Designing a minibinder against D,D-heptose 1,7-bisphosphate phosphatase

The target was bacterial D,D-heptose 1,7-bisphosphate phosphatase, an enzyme that removes a phosphate from a seven-carbon sugar.

Target sequence: MTRRAVFLDRDGVLAREIVRDNRAYAPTALEDFALVDGVGEQVRRLQEAGLARLVFTNQPEVARGLLSWDTLDAMHQRLRDAAPIDEVYVCPHDQDDGCACRKPSPGMLTTAAERWDIDLSRSFVIGDRWRDIEAGRAVGCCTILLERPYSECMTADHRVATFAEAVDAVLEHLDRGEA

The site combined nonpolar surfaces on the target's Tyr25, Leu66, Pro104 and Trp130 with a polar Gln95 and many charges: Arg23, Arg64, Arg102 and Arg131 were basic, while Asp94, Asp96 and Glu134 were acidic.

The starting binder was a helical protein of 72 residues: MSEEERERQRTIRILEGIIYDLWQRKDKAEGTLHILEHYGGPEEAIEKYRRRWDELRAEIAELSAIVERLRQ

Co-folded model of the target and the binder:
Amino acid sequence: MTRRAVFLDRDGVLAREIVRDNRAYAPTALEDFALVDGVGEQVRRLQEAGLARLVFTNQPEVARGLLSWDTLDAMHQRLRDAAPIDEVYVCPHDQDDGCACRKPSPGMLTTAAERWDIDLSRSFVIGDRWRDIEAGRAVGCCTILLERPYSECMTADHRVATFAEAVDAVLEHLDRGEA
Amino acid sequence: MSEEERERQRTIRILEGIIYDLWQRKDKAEGTLHILEHYGGPEEAIEKYRRRWDELRAEIAELSAIVERLRQ
């Protein structure tokens, strides 16, 4: 039986980002990587509902020489220690690198679907930016926009203010007709 | 490390900070442009943000080339 997943953006969803002049900046040092309060509890709710919990994150700072893989791996270990994440998918490329994985391309979603036997049309994306929502839309995921001050004003299947509310929306969707 | 090399490394760090800020501005402009083009918006705004995106892309390329030259 094919699985269902929730695809989770990292920065602005699971981890706090640095905001300057209404722009979000990803942390490039481990000491600046801070998880959202209560993230472990909320991801555990998704686990208990039987969803694969898969992180998908653009980290162009790697291509730009601003972030090492060692530092990124340490950040993701902190995340895994705090929350039951099944796997983290990283696109380390810059916009002009022509890769298949950088959001809004759905490449990380399709790669994960092949590895985990996921039915993307019955799966979810939670993100805070247009790239997240478009990646999910391209493969038929239910899209949940976690609105931040820097988020683009756009349509999604659900728009919520907090990660807990995003998890609520996922679980409600499962109850309505997914059994 | 020589005084010249110390100054070169400082210049690289300053330029990299500027380039990083320009990348964030370009990403925001791209998101705004995406919304205007696909969800409706006035043509003047679309052209404004398309031009802004092009300008930012060109600035990033120019400064990145300078950094590359300084690292050689």

All structures and binding effects described here were computed, and none was measured. Each design was made by editing the best binder so far, called the working design, and was compared with it.

1. Changing tyrosine 20 to isoleucine improved the modelled interface, and the edit was kept. In the binder's first helix, tyrosine had rested against the target's Tyr25, Glu61 and Leu66, hydrogen bonding to Glu61 and the Ala26 backbone. Isoleucine retained only the Tyr25 and Leu66 contacts, suggesting that a compact hydrophobic group suited this patch without needing those bonds.

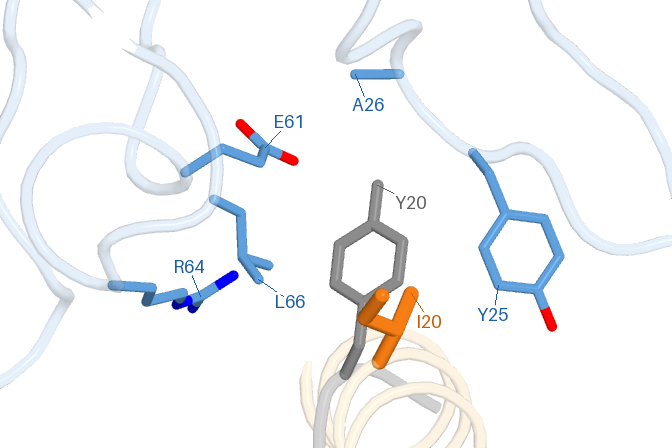
Tyrosine 20 (gray, old) to isoleucine (orange, new), with target residues including Tyr25, Glu61 and Leu66 in blue. Only one of the repeated predictions is pictured each time, with dashes for its possible hydrogen bonds; the text follows the consensus of the predictions, so the two can differ.

2. Isoleucine 35 to phenylalanine was expected to hurt and was dropped. This first-helix position traded contact with the target's Glu152 for Met154, while binder Arg57 gained packing against target Asp96. These contacts did not readily explain the setback.

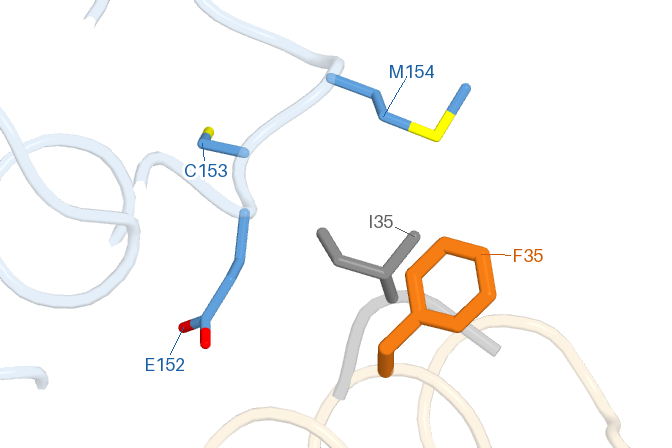
Isoleucine 35 to phenylalanine, beside target Glu152, Cys153 and Met154.

3. With arginine 25 to lysine, lysine 26 to arginine, lysine 28 to leucine and glutamate 30 to valine, the modelled interface deteriorated. Binder Arg26 gained a salt bridge to target Asp94 but lay near the like-charged Arg64. Val30 gave up glutamate's bonds to target Gln95 and Arg131, and binder Asp27 lost its bridge to target Arg129. Lost charge pairing may have outweighed the gain, and none of the edits was kept.

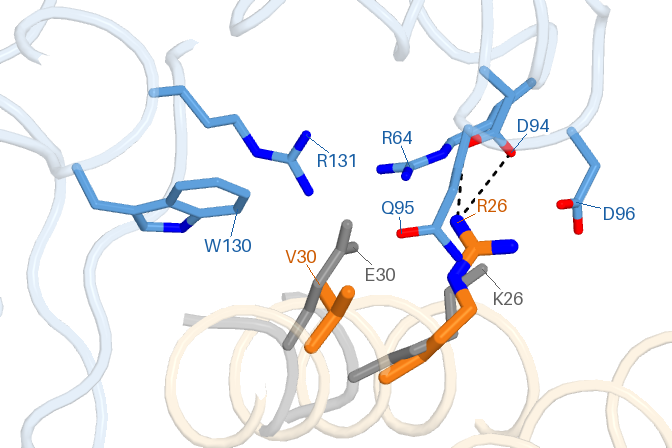
Lysine 26 to arginine and glutamate 30 to valine, near target Arg64, Asp94, Gln95 and Arg131.

4. Glutamine 24 to valine and histidine 34 to tyrosine were together expected to help, and both entered the working design. Valine kept contact with the target's Tyr25 and added Arg23. Tyrosine, like histidine, lay against target Trp130 and Glu134 and hydrogen bonded to the latter. Better packing was plausible, though this design did not separate the two edits.

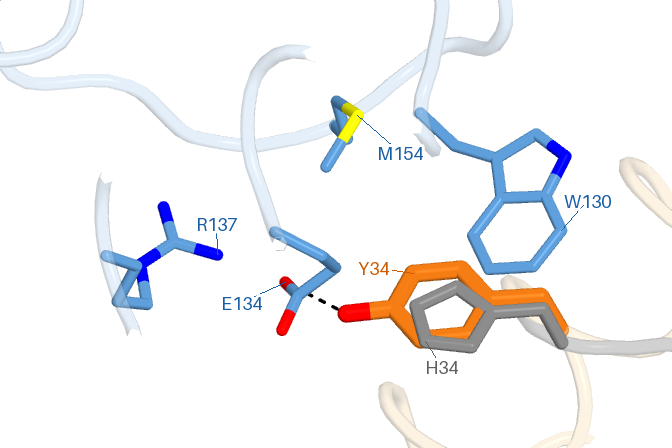
Histidine 34 to tyrosine, beside target Trp130 and Glu134.

5. Tryptophan 23 to phenylalanine, valine 24 to serine and tyrosine 34 to asparagine left the prediction about level and were not adopted. The binder nevertheless sat differently: its position 23 moved from target Arg64 to Trp130 and Glu152, position 24 to Gln95 and Trp130, and position 34 to Tyr25. The result therefore said little about these side chains in the earlier arrangement.

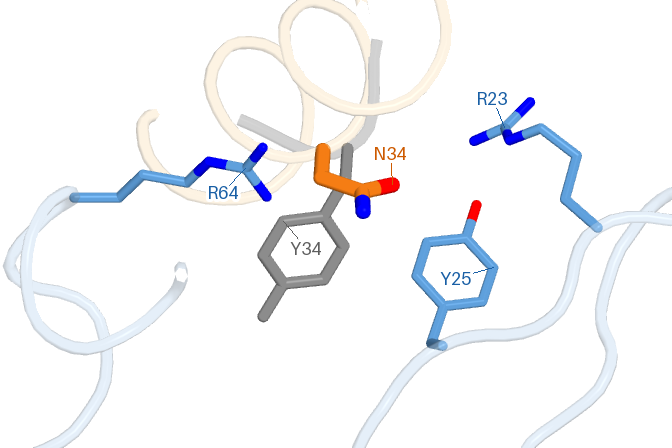
Tyrosine 34 to asparagine near target Arg23, Tyr25 and Arg64, with the old binder laid onto the new pose.

6. The next design combined tryptophan 23 to tyrosine, lysine 28 to glutamate, isoleucine 35 to phenylalanine and histidine 38 to lysine. The modelled interface improved, and all four were carried forward. Tyr23 reached target Leu66 as well as Arg64. Glu28 and Lys38, at formerly little-used positions, formed salt bridges with target Arg23 and Glu134, respectively. Phe35, unhelpful alone, now met target Trp130 and Glu134. Binder Lys26 also switched from target Gln95 to Asp94, and binder Asp27 from target Arg129 and Arg131 to Arg64. Better charge matching probably contributed, but no single edit could be credited.

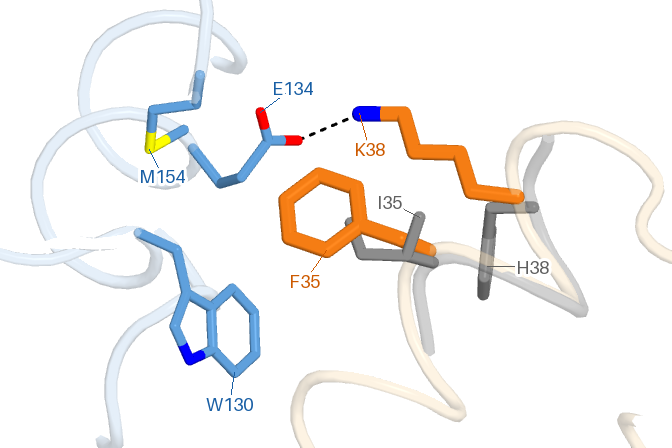
Isoleucine 35 to phenylalanine and histidine 38 to lysine near target Trp130 and Glu134, with the old binder laid onto the new pose.

7. Tyrosine 23 to arginine with tyrosine 34 to histidine was expected to hurt greatly and was discarded. Tyr23 had contacted target Arg64 and Leu66, and Tyr34 target Pro104, Trp130 and Glu134. The edited binder could not be placed reliably, so repulsion between its new arginine and target Arg64 was only a possible cause.

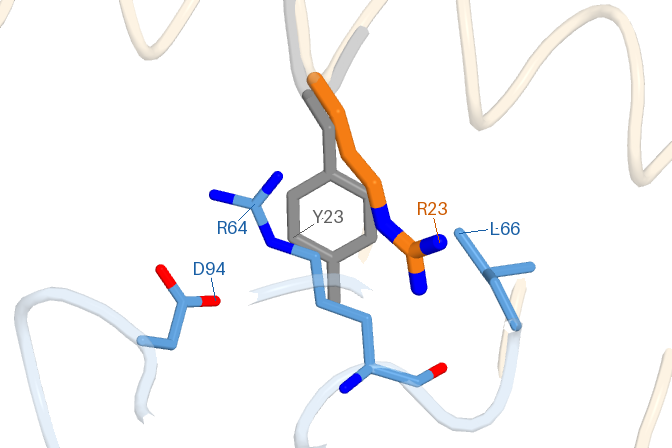
Tyrosine 23 to arginine, laid onto the earlier pose, near target Arg64, Leu66 and Asp94.

8. Alone, tyrosine 34 to histidine made little predicted difference, so tyrosine stayed. Histidine lost target Pro104 but preserved the Trp130 packing and Glu134 hydrogen bond. Either polar ring apparently served, which pointed to the arginine, alone or in combination, as the problem in design 7.

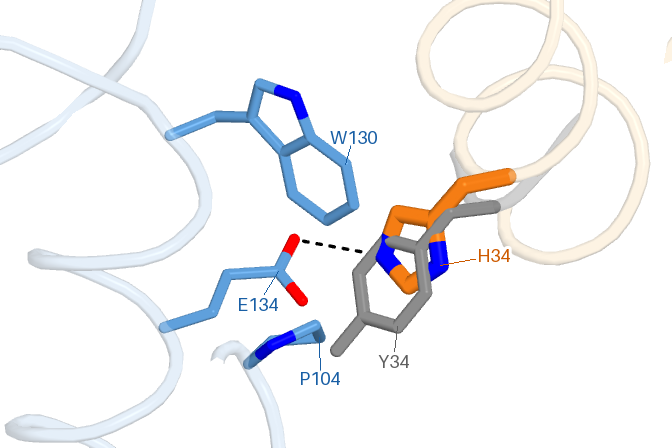
Tyrosine 34 to histidine, beside target Pro104, Trp130 and Glu134.

9. Valine 24 to serine was expected neither to help nor to hurt, and valine remained. Serine still touched target Tyr25 and hydrogen bonded to target Arg23, perhaps compensating for lost packing against that arginine.

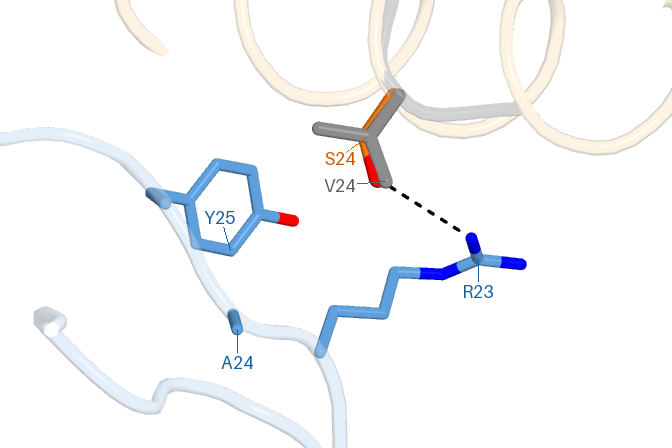
Valine 24 to serine, beside target Arg23, Ala24 and Tyr25.

10. After glutamate 16 to leucine, arginine 57 to lysine and serine 64 to methionine, the modelled interface improved, giving a new working design. On the second helix, Lys57 preserved the salt bridge to target Asp96. Leu16 and Met64 replaced residues without lasting contacts and only grazed target Leu66 and Arg64, respectively. Extra nonpolar surface at the rim may have helped, but such light contacts left the cause uncertain.

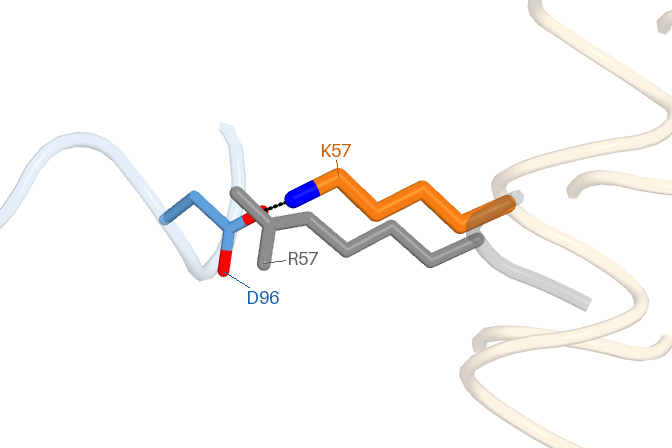
Arginine 57 to lysine, beside target Asp96.

11. Arginine 52 to isoleucine left the modelled interface essentially unchanged and was not retained. Neither side chain at this second-helix position engaged the target steadily.

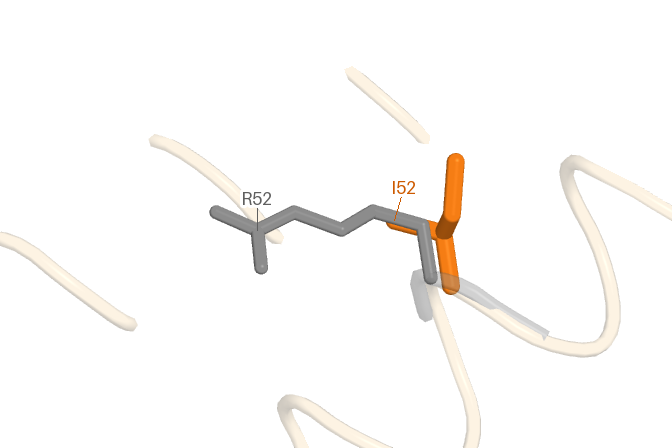
Arginine 52 to isoleucine, with no target residue close enough to draw.

12. Glutamate 7 to alanine and alanine 29 to threonine were predicted to be neutral together and were set aside. Both first-helix positions lacked lasting target contacts before and after. A new backbone hydrogen bond between binder Asp27 and target Arg131 brought no evident benefit.

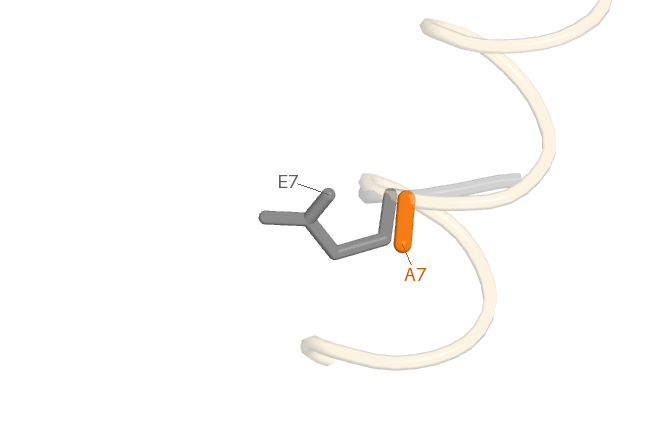
Glutamate 7 to alanine, with no target residue near enough to show.

13. With arginine 25 to methionine, glutamate 30 to glutamine, glycine 31 to phenylalanine and phenylalanine 35 to arginine, the modelled interface deteriorated sharply. Neutral Gln30 hydrogen bonded to target Gln95 and Arg131 but lost the salt bridges to Arg102 and Arg131. Arg35 abandoned the packing against target Trp130 and Glu134. These losses probably outweighed Phe31's new contacts with target Trp130 and Glu152 and the removal of a like charge near target Arg23. The working design stood.

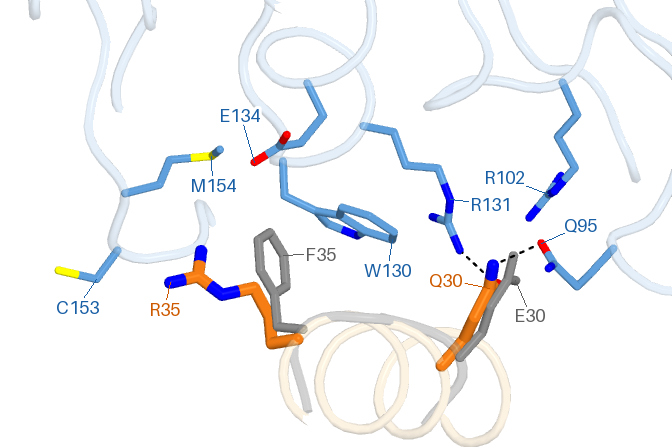
Glutamate 30 to glutamine and phenylalanine 35 to arginine, near target Arg102, Trp130, Arg131 and Cys153.

14. Arginine 13 to lysine, lysine 26 to leucine and tryptophan 53 to tyrosine had little expected effect and were not kept. Position 13 stayed out of the interface. Leu26 lost the bridge to target Asp94 but met Gln95 and removed a positive charge near Arg64, possibly an even trade. Tyr53 only brushed target Gln95 and Asp96, where tryptophan had packed against both and hydrogen bonded to Gln95.

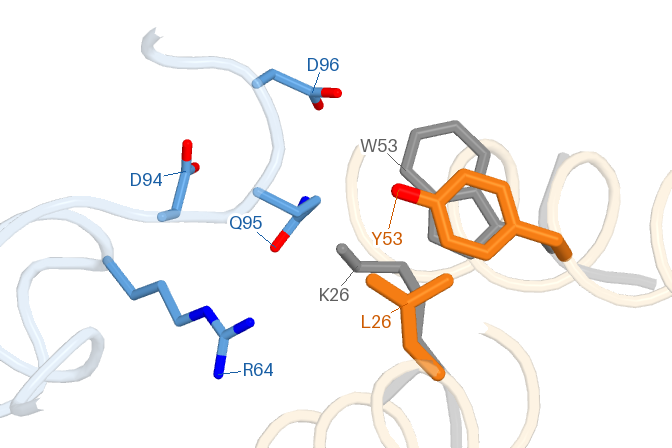
Tryptophan 53 to tyrosine and lysine 26 to leucine, near target Arg64, Asp94, Gln95 and Asp96.

15. Glutamate 30 to proline was expected to hurt severely and was rejected. Proline still touched target Gln95 but could not pair with Arg102 or Arg131, and binder Trp53 lost its hydrogen bond to target Gln95. Proline also lacks the backbone hydrogen that a helix uses for bonding, so both lost charge and helix strain may have mattered.

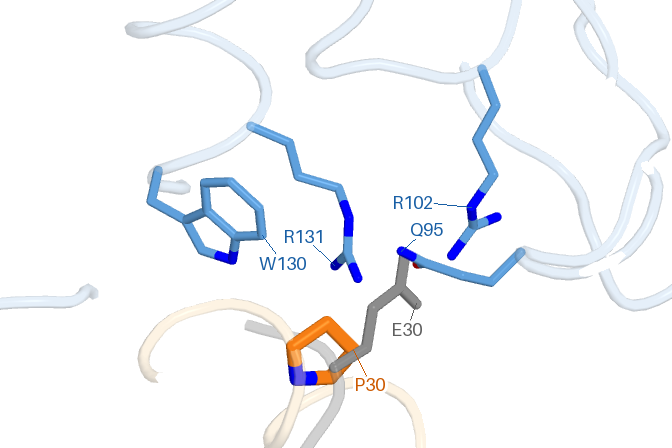
Glutamate 30 to proline, beside target Gln95, Arg102 and Arg131.

16. Lysine 26 to phenylalanine and phenylalanine 35 to isoleucine made the modelled interface deteriorate greatly, and neither was kept. Phe26 exchanged the bridge to target Asp94 for contact with Gln95, while Ile35 left target Trp130 and Glu134 for Glu152. Binder Asp27 also lost a bridge to target Arg102. Since design 14 had tolerated losing Lys26, the missing ring at 35 or the added bulk at 26 seemed the likelier cause.

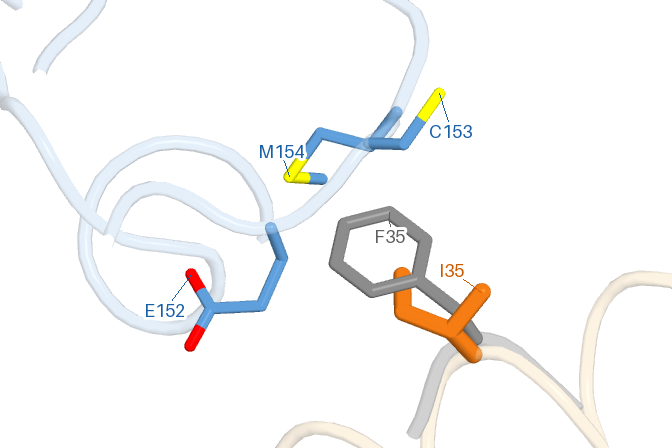
Phenylalanine 35 to isoleucine near target Glu152, Cys153 and Met154, with the old binder laid onto the new pose.

17. Tyrosine 23 to asparagine, valine 24 to aspartate, glutamate 28 to tryptophan and glutamate 30 to tyrosine were expected to hurt as a set and were dropped. Asn23 hydrogen bonded to target Arg64 but lost Leu66. Asp24 took over the bridge to target Arg23 as Trp28 turned to target Glu152. Tyr30 contacted target Gln95 and Trp130 without replacing glutamate's salt bridges, again a plausible cost.

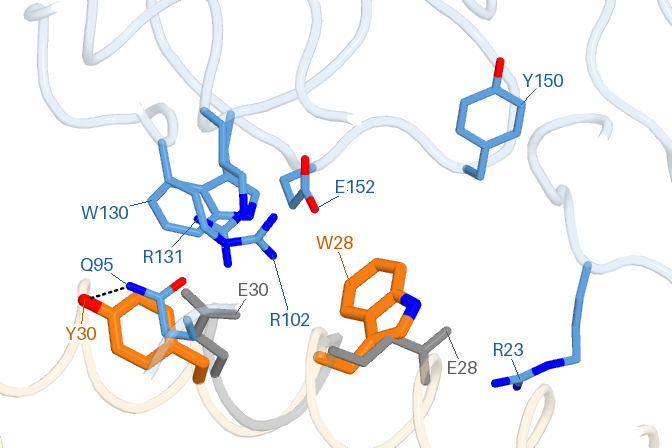
Glutamate 30 to tyrosine and glutamate 28 to tryptophan, near target Arg23, Gln95, Trp130 and Glu152.

18. Following tyrosine 34 to valine and tyrosine 39 to histidine, the modelled interface deteriorated, and the working design was retained. Position 39 had no lasting contact either way. Val34 kept target Trp130 but lost Pro104 and Glu134, and neighbouring binder Phe35 lost its packing too. A ring at 34 therefore seemed to support the whole patch.

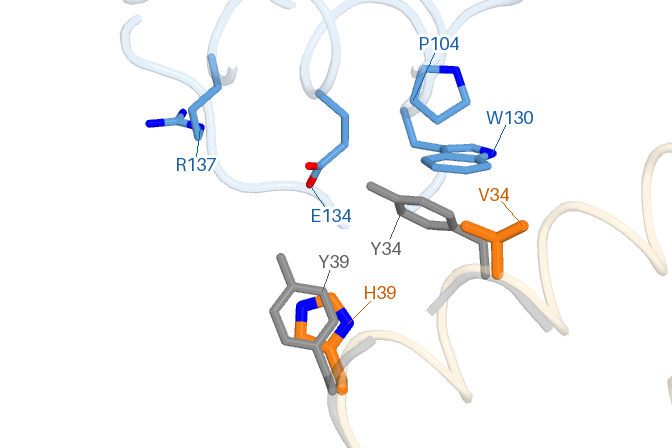
Tyrosine 34 to valine and tyrosine 39 to histidine, near target Pro104, Trp130, Glu134 and Arg137.

The best binder overall was design 10, which accumulated the edits of designs 1, 4, 6 and 10. Its interface was confidently predicted and far better in the model than the starting one.

Final sequence: MSEEERERQRTIRILLGIIIDLYVRKDEAEGTLYFLEKYGGPEEAIEKYRRRWDELKAEIAELMAIVERLRQ

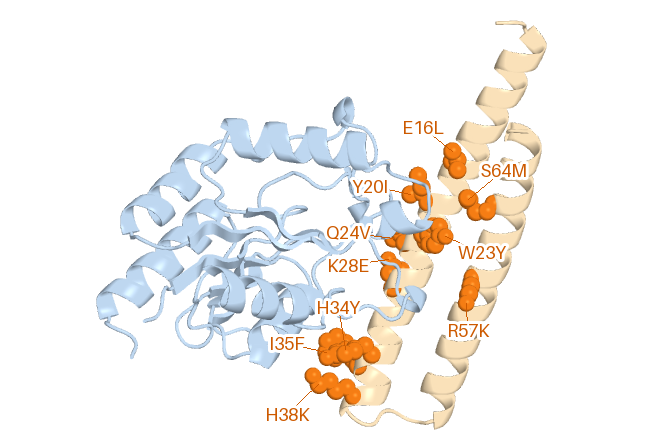
The final complex, with the target pale blue, the binder pale orange and side chains that differ from the start as orange spheres.

The predictions favored an interface carried mainly by the binder's first helix. Its Ile20 and Tyr23 covered the target's Tyr25, Leu66 and Arg64, while position 24 accepted valine or serine. Farther along, the target's Trp130 and Glu134 were best served by a hydrogen-bonding ring at binder position 34, tyrosine or histidine, beside Phe35, which reached that patch only in the company of other edits.

The predictions also favored complementary charges, most consistently binder Glu30 against target Arg102 and Arg131. Binder Asp27 and Glu28 met target arginines too, and binder Lys38 and Lys57 met target Glu134 and Asp96, although these pairs were never tested singly. Binder Lys26 and Trp53 appeared more replaceable. The choices to avoid, inferred mostly from combined edits, were an uncharged residue at 30, especially proline, an arginine at 23, and the removal of either ring at 34 or 35 once both lay against the target's Trp130.